User: What surface does this nanobody cover on its target, an archaeal N-acetyltransferase?

Target: MDEKVLHIGDEFLIRLAKGKYAHLEYHISADALYIDSTFVPDEYRGQGLADILTKAVIEYAKENNLKTVPVCSYAKLFFERHPEYQNLL

Starting nanobody: QVQLQESGGGLVQAGGSLRLSCAASGNIESLEFLGWYRQAPGKEREFVAAIDDDGYPFYADSVKGRFTISRDNAKNTVYLQMNSLKPEDTAVYYCASFSPLYWGQGTQVTVSS

Modelled complex:
Amino acid sequence: MDEKVLHIGDEFLIRLAKGKYAHLEYHISADALYIDSTFVPDEYRGQGLADILTKAVIEYAKENNLKTVPVCSYAKLFFERHPEYQNLL
Amino acid sequence: QVQLQESGGGLVQAGGSLRLSCAASGNIESLEFLGWYRQAPGKEREFVAAIDDDGYPFYADSVKGRFTISRDNAKNTVYLQMNSLKPEDTAVYYCASFSPLYWGQGTQVTVSS
Repeated sequence: MDEKVLHIGDEFLIRLAKGKYAHLEYHISADALYIDSTFVPDEYRGQGLADILTKAVIEYAKENNLKTVPVCSYAKLFFERHPEYQNLL
Repeated sequence: QVQLQESGGGLVQAGGSLRLSCAASGNIESLEFLGWYRQAPGKEREFVAAIDDDGYPFYADSVKGRFTISRDNAKNTVYLQMNSLKPEDTAVYYCASFSPLYWGQGTQVTVSS
């Protein structure tokens, strides 16, 4: 799968098929980026797409000198599973 | 290599409507996404809406329910229908592509109270 990550508005997206997107929504407040939600369509789950989106928004936060705040449950679990990113909290 | 030309801006009273158009020309076969940004005086340019080549729309929260983006692929034109306009919608509206990034010259929208 060729996972091209698109940054449009306050979302990171992967176009999966016609009208089907995996997406991560965020907002920025003060010096922090809040990871608000992730969504992967059921038929595309188990392929690491949410990890790809989370890594993309973390890299964006790093480039902009922002801390990250995992709001959605997937993001919270991501930081638990990946201690190497916890210094960004 | 891509030209984006906006039209439809103007002065309108609060609560009113305007429809913006953006015609794309040049090497347009790579334009998967087209959309709109806006820039109010003294502020950074902000995202308004985008639409993919299948007609799937994306909106900023501040315009959801009031603005509708649409696309006519036969004319390589995107439209922004702006309803229930507020003074805070006053800005220069720029048509944009996204990958690659091209900008139009902008069209002024002024919403008076």

Model: It covers a strand face bearing the target's Leu6, Ile8, Leu13, Arg15 and Tyr21, with Lys4, Lys18 and Gly19 in adjoining loops. The patch mixes hydrophobic side chains with positive charges. Numbering runs sequentially along each chain, without an antibody scheme. All structures and binding effects here are computed, and none is measured.

User: What is the verdict on a nanobody mutant with asparagine in place of Asp52, serine in place of Asp54, methionine in place of Phe58 and histidine in place of Phe98: help, hindrance or neither?

Model: A predicted hindrance. Both aspartates, in CDR2, form salt bridges with the target's Arg15, and their neutral replacements lose them. Met58 trades the target's Tyr21 for Ile8 and Glu11, while His98 in CDR3 still meets Ile8. Lost charge pairing may be the cost, but no substitution is isolated. The start remains the running best.

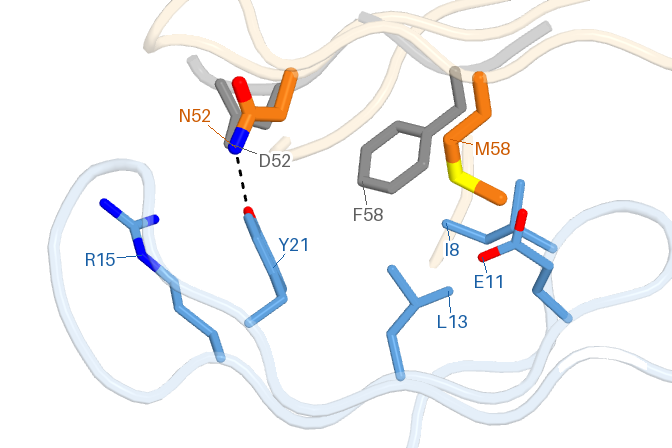
Methionine in place of Phe58 and asparagine in place of Asp52, with old side chains gray, new ones orange and the target's Ile8, Glu11, Leu13, Arg15 and Tyr21 blue. Throughout, dashed lines are the polar contacts of just the one model drawn; the discussion ignores those that don't recur across predictions.

User: How is recognition affected by threonine in place of Ile28, glycine in place of Asp54, isoleucine in place of Tyr56 and leucine in place of Ser99?

Model: Recognition is predicted to suffer. The binder's positions 52 and 54 both lose their bridges to Arg15, and Ile56 keeps the target's Gly19 but misses Tyr21. Leu99 swaps a hydrogen bond to the target's Lys4 for contact with Leu6. Position 28 makes no lasting contact either way.

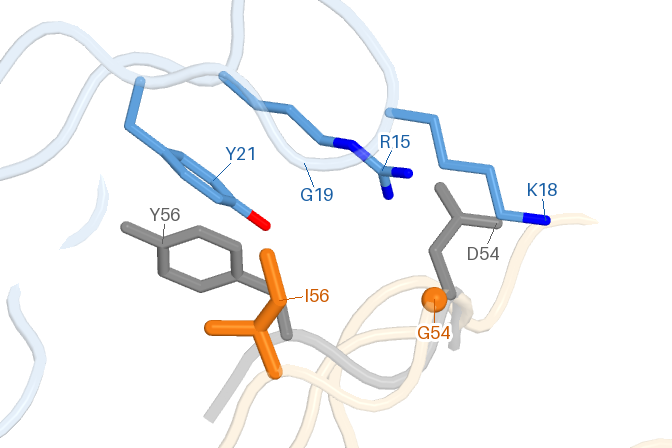
Isoleucine in place of Tyr56 and glycine in place of Asp54, near the target's Arg15, Lys18, Gly19 and Tyr21.

User: Do leucine in place of Asp52 and tryptophan in place of Asp53 make a better binder?

Model: No, a far worse one in the prediction, with no reliable placement on the target. Both aspartates pair with the target's Arg15, and Asp52 also hydrogen-bonds to Tyr21. Hydrophobic replacements plausibly leave these polar groups without partners.

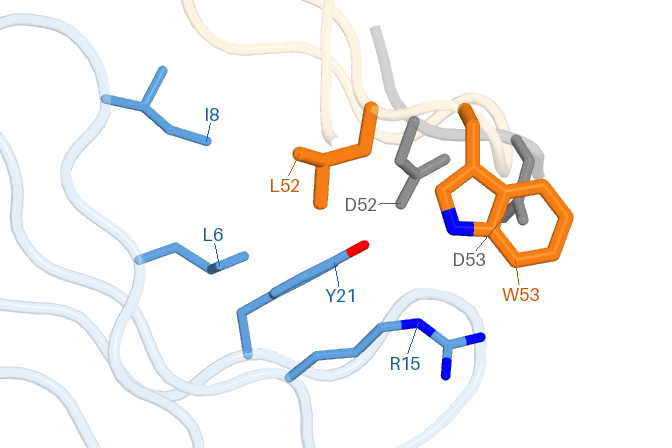
Leucine in place of Asp52 and tryptophan in place of Asp53, with the target's Leu6, Ile8, Arg15 and Tyr21.

User: Would tyrosine in place of Glu32 tighten or loosen the grip?

Model: Loosen it, by prediction. This CDR1 glutamate bridges to the target's Arg15, whereas tyrosine only grazes Leu6, and the binder's Asp52 loses Arg15 too. In this setting the ring seems to offer little in return.

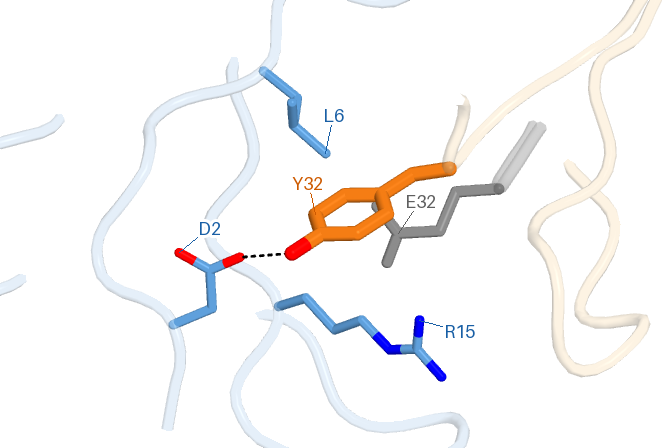
Tyrosine in place of Glu32, with the target's Asp2, Leu6 and Arg15.

User: Is tryptophan in place of Glu32 a help or a hindrance?

Model: A computed hindrance. Tryptophan cannot reproduce the salt bridge to the target's Arg15, and the complex is too uncertain to show what it does instead.

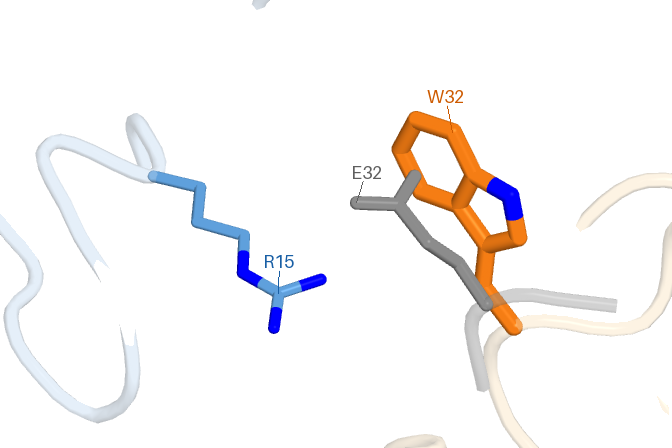
Tryptophan in place of Glu32, with the target's Arg15.

User: What happens to recognition with leucine in place of Asp54 and isoleucine in place of Tyr56?

Model: Modelled recognition declines. Leu54 still lies against the target's Lys18, but the bridges from positions 52 and 54 to Arg15 disappear. Ile56 has no stable partner, and the binder's Phe58 moves from Tyr21 to Glu11. CDR2 appears less well seated overall.

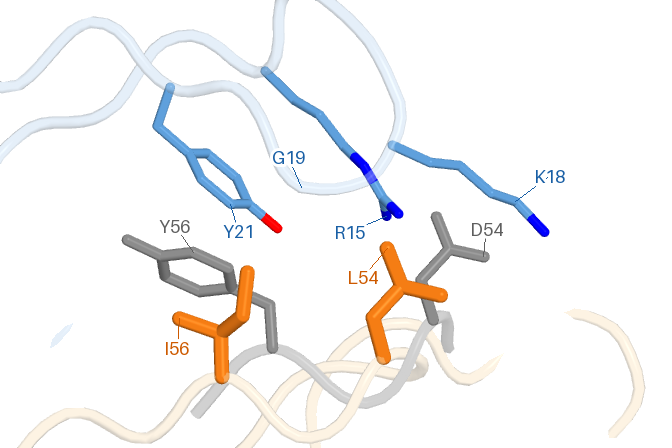
Leucine in place of Asp54 and isoleucine in place of Tyr56, near the target's Arg15, Lys18, Gly19 and Tyr21.

User: Is the binder better with arginine in place of Glu32, serine in place of Asp54, asparagine in place of Tyr56 and asparagine in place of Ser99?

Model: No, it is predicted to be worse. Arg32 puts a positive charge beside the target's Arg15, which also loses its bridges from positions 52 and 54. Asn56 only brushes Gly19 and Tyr21, though Asn99 rests against Lys4 and Leu6. The binder's Asp61 also nears the target's Asp10, so repulsion may contribute in two places.

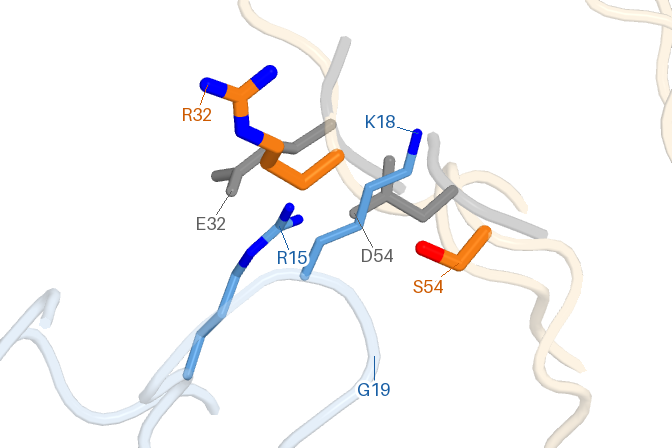
Serine in place of Asp54 and arginine in place of Glu32, with the target's Arg15, Lys18 and Gly19.

User: Would valine in place of Phe33 tighten or loosen the hold?

Model: Tighten it, the prediction says. The CDR1 phenylalanine spans the target's Leu6, Ile8 and Tyr21. Valine touches only Ile8, but the binder's Phe58 now reaches Ile8 too. A compact hydrophobic side chain may let its neighbours settle closer. This mutant becomes the running best.

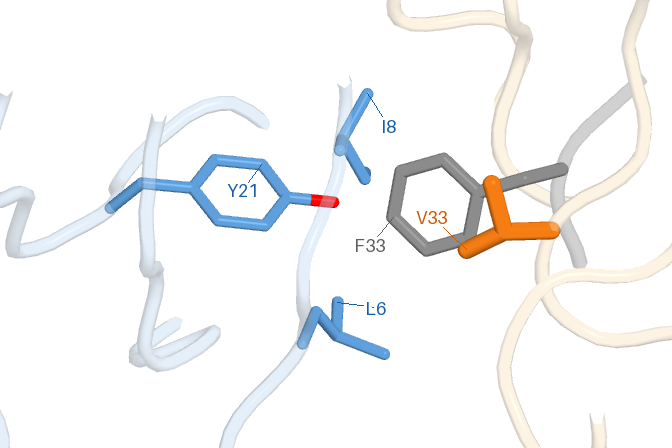
Valine in place of Phe33, with the target's Leu6, Ile8 and Tyr21.

User: Building on that, what is the verdict on leucine in place of Val33, lysine in place of Asp53, phenylalanine in place of Tyr56 and tyrosine in place of Phe58?

Model: A large predicted hindrance, with no trustworthy binding arrangement. Three substitutions are conservative, though they alter side chains facing the target's Ile8, Leu13 and Tyr21. Lys53 reverses a charge paired with Arg15, making it the likeliest suspect, but it is not tested alone.

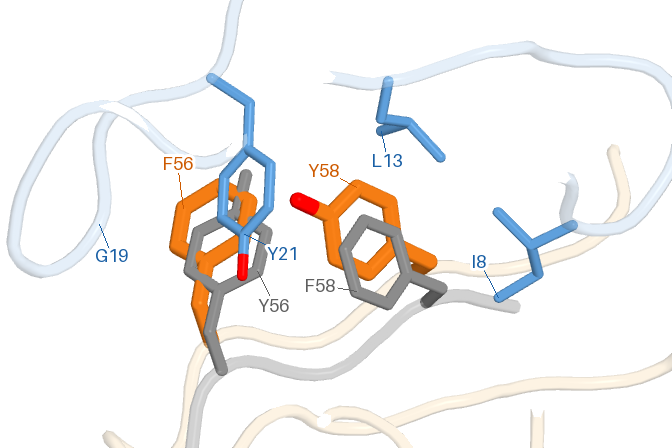
Tyrosine in place of Phe58 and phenylalanine in place of Tyr56, with the target's Ile8, Leu13, Gly19 and Tyr21.

User: How does lysine in place of Pro100 affect recognition?

Model: Predicted recognition suffers. This CDR3 proline has no regular partner, and lysine merely skims the target's His7. The contacts do not explain the decline.

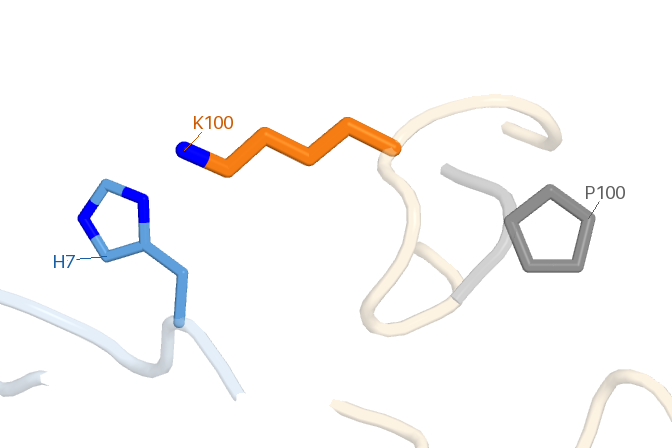
Lysine in place of Pro100 near the target's His7, with the old binder laid onto the new pose.

User: Do serine in place of Val33 and asparagine in place of Asp53 improve the binder?

Model: No, it is expected to bind less well. Ser33 hardly reaches the target's Ile8, Asn53 loses the bridge to Arg15, and the binder's Asp52 no longer nestles against that arginine. Either the hydrophobic loss or the ionic one could matter.

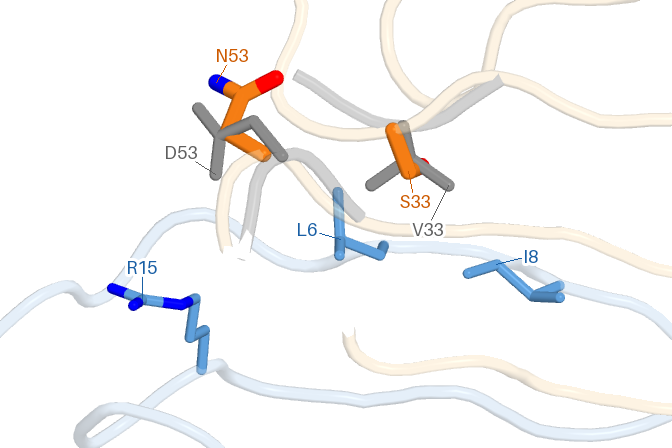
Serine in place of Val33 and asparagine in place of Asp53, with the target's Leu6, Ile8 and Arg15.

User: Is the grip tighter or looser with tyrosine in place of Asp53, tyrosine in place of Asp54, lysine in place of Tyr56 and histidine in place of Ser99?

Model: Far looser in the model, which finds no convincing fit. Two acidic partners of the target's Arg15 go, and a positive charge replaces the ring beside Gly19 and Tyr21. That probably suits this basic patch poorly. Ser99 has little contact to lose.

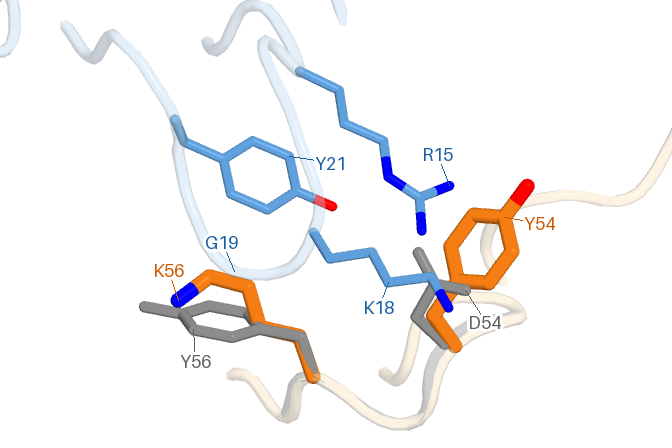
Tyrosine in place of Asp54 and lysine in place of Tyr56, laid onto the earlier design's pose near the target's Arg15, Lys18, Gly19 and Tyr21.

User: Help or hindrance: serine in place of Ala50, glycine in place of Asp52, glutamate in place of Asp53 and tyrosine in place of Ser99?

Model: A major hindrance by prediction, and the docking is uncertain. Glycine removes the side chain linking the target's Arg15 and Tyr21, while Glu53 keeps its charge but lengthens its reach. Ala50 and Ser99 make only glancing contacts beforehand. The loss cannot be assigned to one substitution.

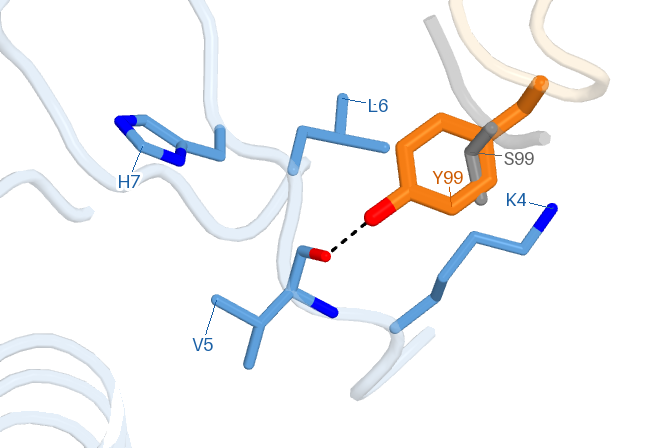
Tyrosine in place of Ser99, with the target's Lys4, Val5, Leu6 and His7.

User: What do glycine in place of Val33 and phenylalanine in place of Asp54 do to recognition?

Model: Computed recognition suffers greatly. Glycine gives up the target's Ile8. Phe54 lies against Arg15 and Lys18, but the salt bridges from positions 52 and 54 are gone. The ring apparently cannot make up for those losses.

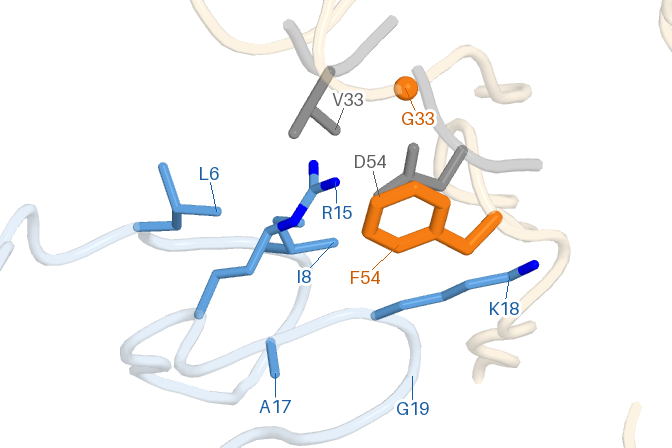
Phenylalanine in place of Asp54 and glycine in place of Val33, with the target's Leu6, Ile8, Arg15, Lys18 and Gly19.

User: Do tyrosine in place of Glu32, isoleucine in place of Tyr56, glutamate in place of Ser99 and lysine in place of Pro100 make a better binder?

Model: Yes, a better one is predicted, and it becomes the running best. Glu32, which bridges to the target's Lys4 in the Val33 design, gives way to a ring against Leu6 and Arg15. Glu99 makes a backbone hydrogen bond with Lys4 and contacts Leu6, Ile56 keeps Gly19, and Lys100 grazes Lys4. The binder's Asp52 and Asp54 lose their bridges to Arg15, so those are not indispensable. Tyr32 and Lys100 each do worse alone in earlier designs, suggesting that their surroundings matter.

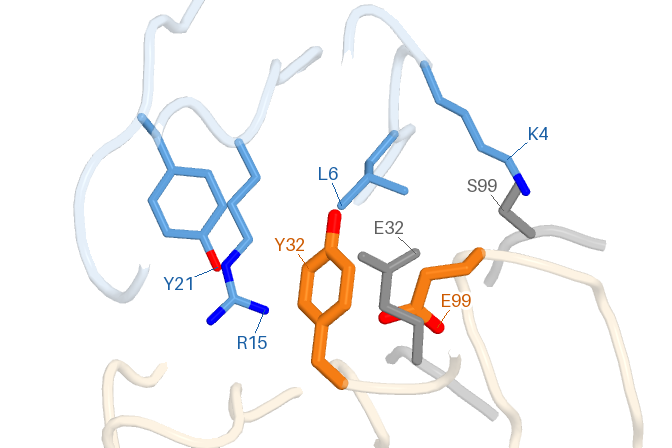
Tyrosine in place of Glu32 and glutamate in place of Ser99, with the target's Lys4, Leu6, Arg15 and Tyr21.

User: Would aspartate in place of Tyr32 tighten or loosen the grip?

Model: Loosen it sharply, according to the prediction. Asp32 forms a salt bridge with the target's Arg15, and the binder's Asp54 regains its own while leaving Gly19. But the ring's contact with Leu6 and Arg15 is lost, and in this design that cover seems worth more than extra charge pairs.

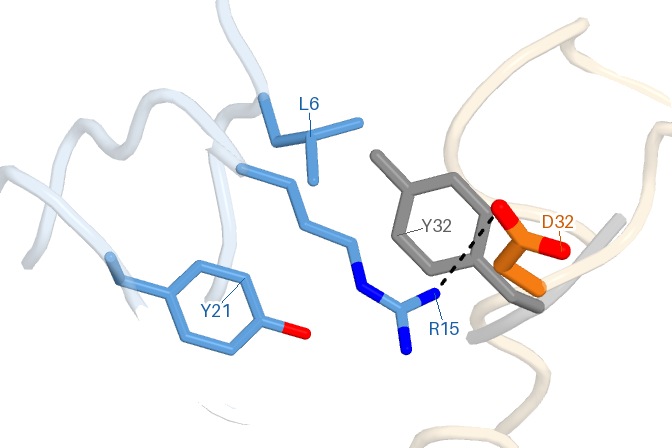
Aspartate in place of Tyr32, with the target's Leu6, Arg15 and Tyr21.

User: What is the verdict on alanine in place of Asp54 and threonine in place of Pro57?

Model: A predicted help, and the new running best. Asp54 has no salt bridge left to lose, and alanine keeps the target's Lys18 while releasing Gly19. Position 57 has no steady contact before or after, yet the binder's Asp52 and Ile56 now press against Tyr21, and Asp53 against Lys18. CDR2 may settle better, though neither substitution can take sole credit.

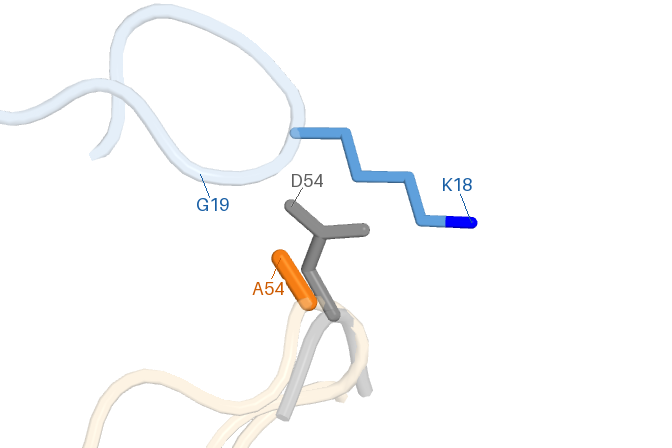
Alanine in place of Asp54, with the target's Lys18 and Gly19.

User: Which design is best overall, and what does this target want?

Model: That last mutant, which has a confidently modelled interface and is predicted to bind far better than the start.

Final nanobody: QVQLQESGGGLVQAGGSLRLSCAASGNIESLYVLGWYRQAPGKEREFVAAIDDAGITFYADSVKGRFTISRDNAKNTVYLQMNSLKPEDTAVYYCASFEKLYWGQGTQVTVSS

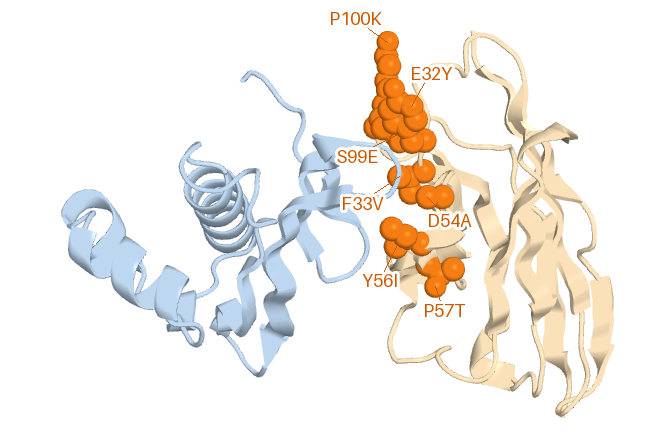
The final complex, with the target pale blue, the binder pale orange and side chains that differ from the start as orange spheres.

The predictions favor hydrophobic cover for the target's Ile8, supplied by the binder's Val33, Phe58, Phe98 and framework Phe47. Valine outdoes phenylalanine at position 33, while mutants with serine or glycine there do worse. The target's Arg15 suits an acidic partner in Asp53 and, in the later designs, a ring in Tyr32. The binder's Asp52 hydrogen-bonds to Tyr21, Ile56 lies against Gly19 and Tyr21, small Ala54 meets Lys18, and Glu99 engages Lys4 and Leu6.

They disfavor mutants that replace Asp52 or Asp53, put aromatic bulk at position 54 or bring positive charge near the target's Arg15, although that evidence comes from combined substitutions. Above all, they favor close fit over simply adding salt bridges.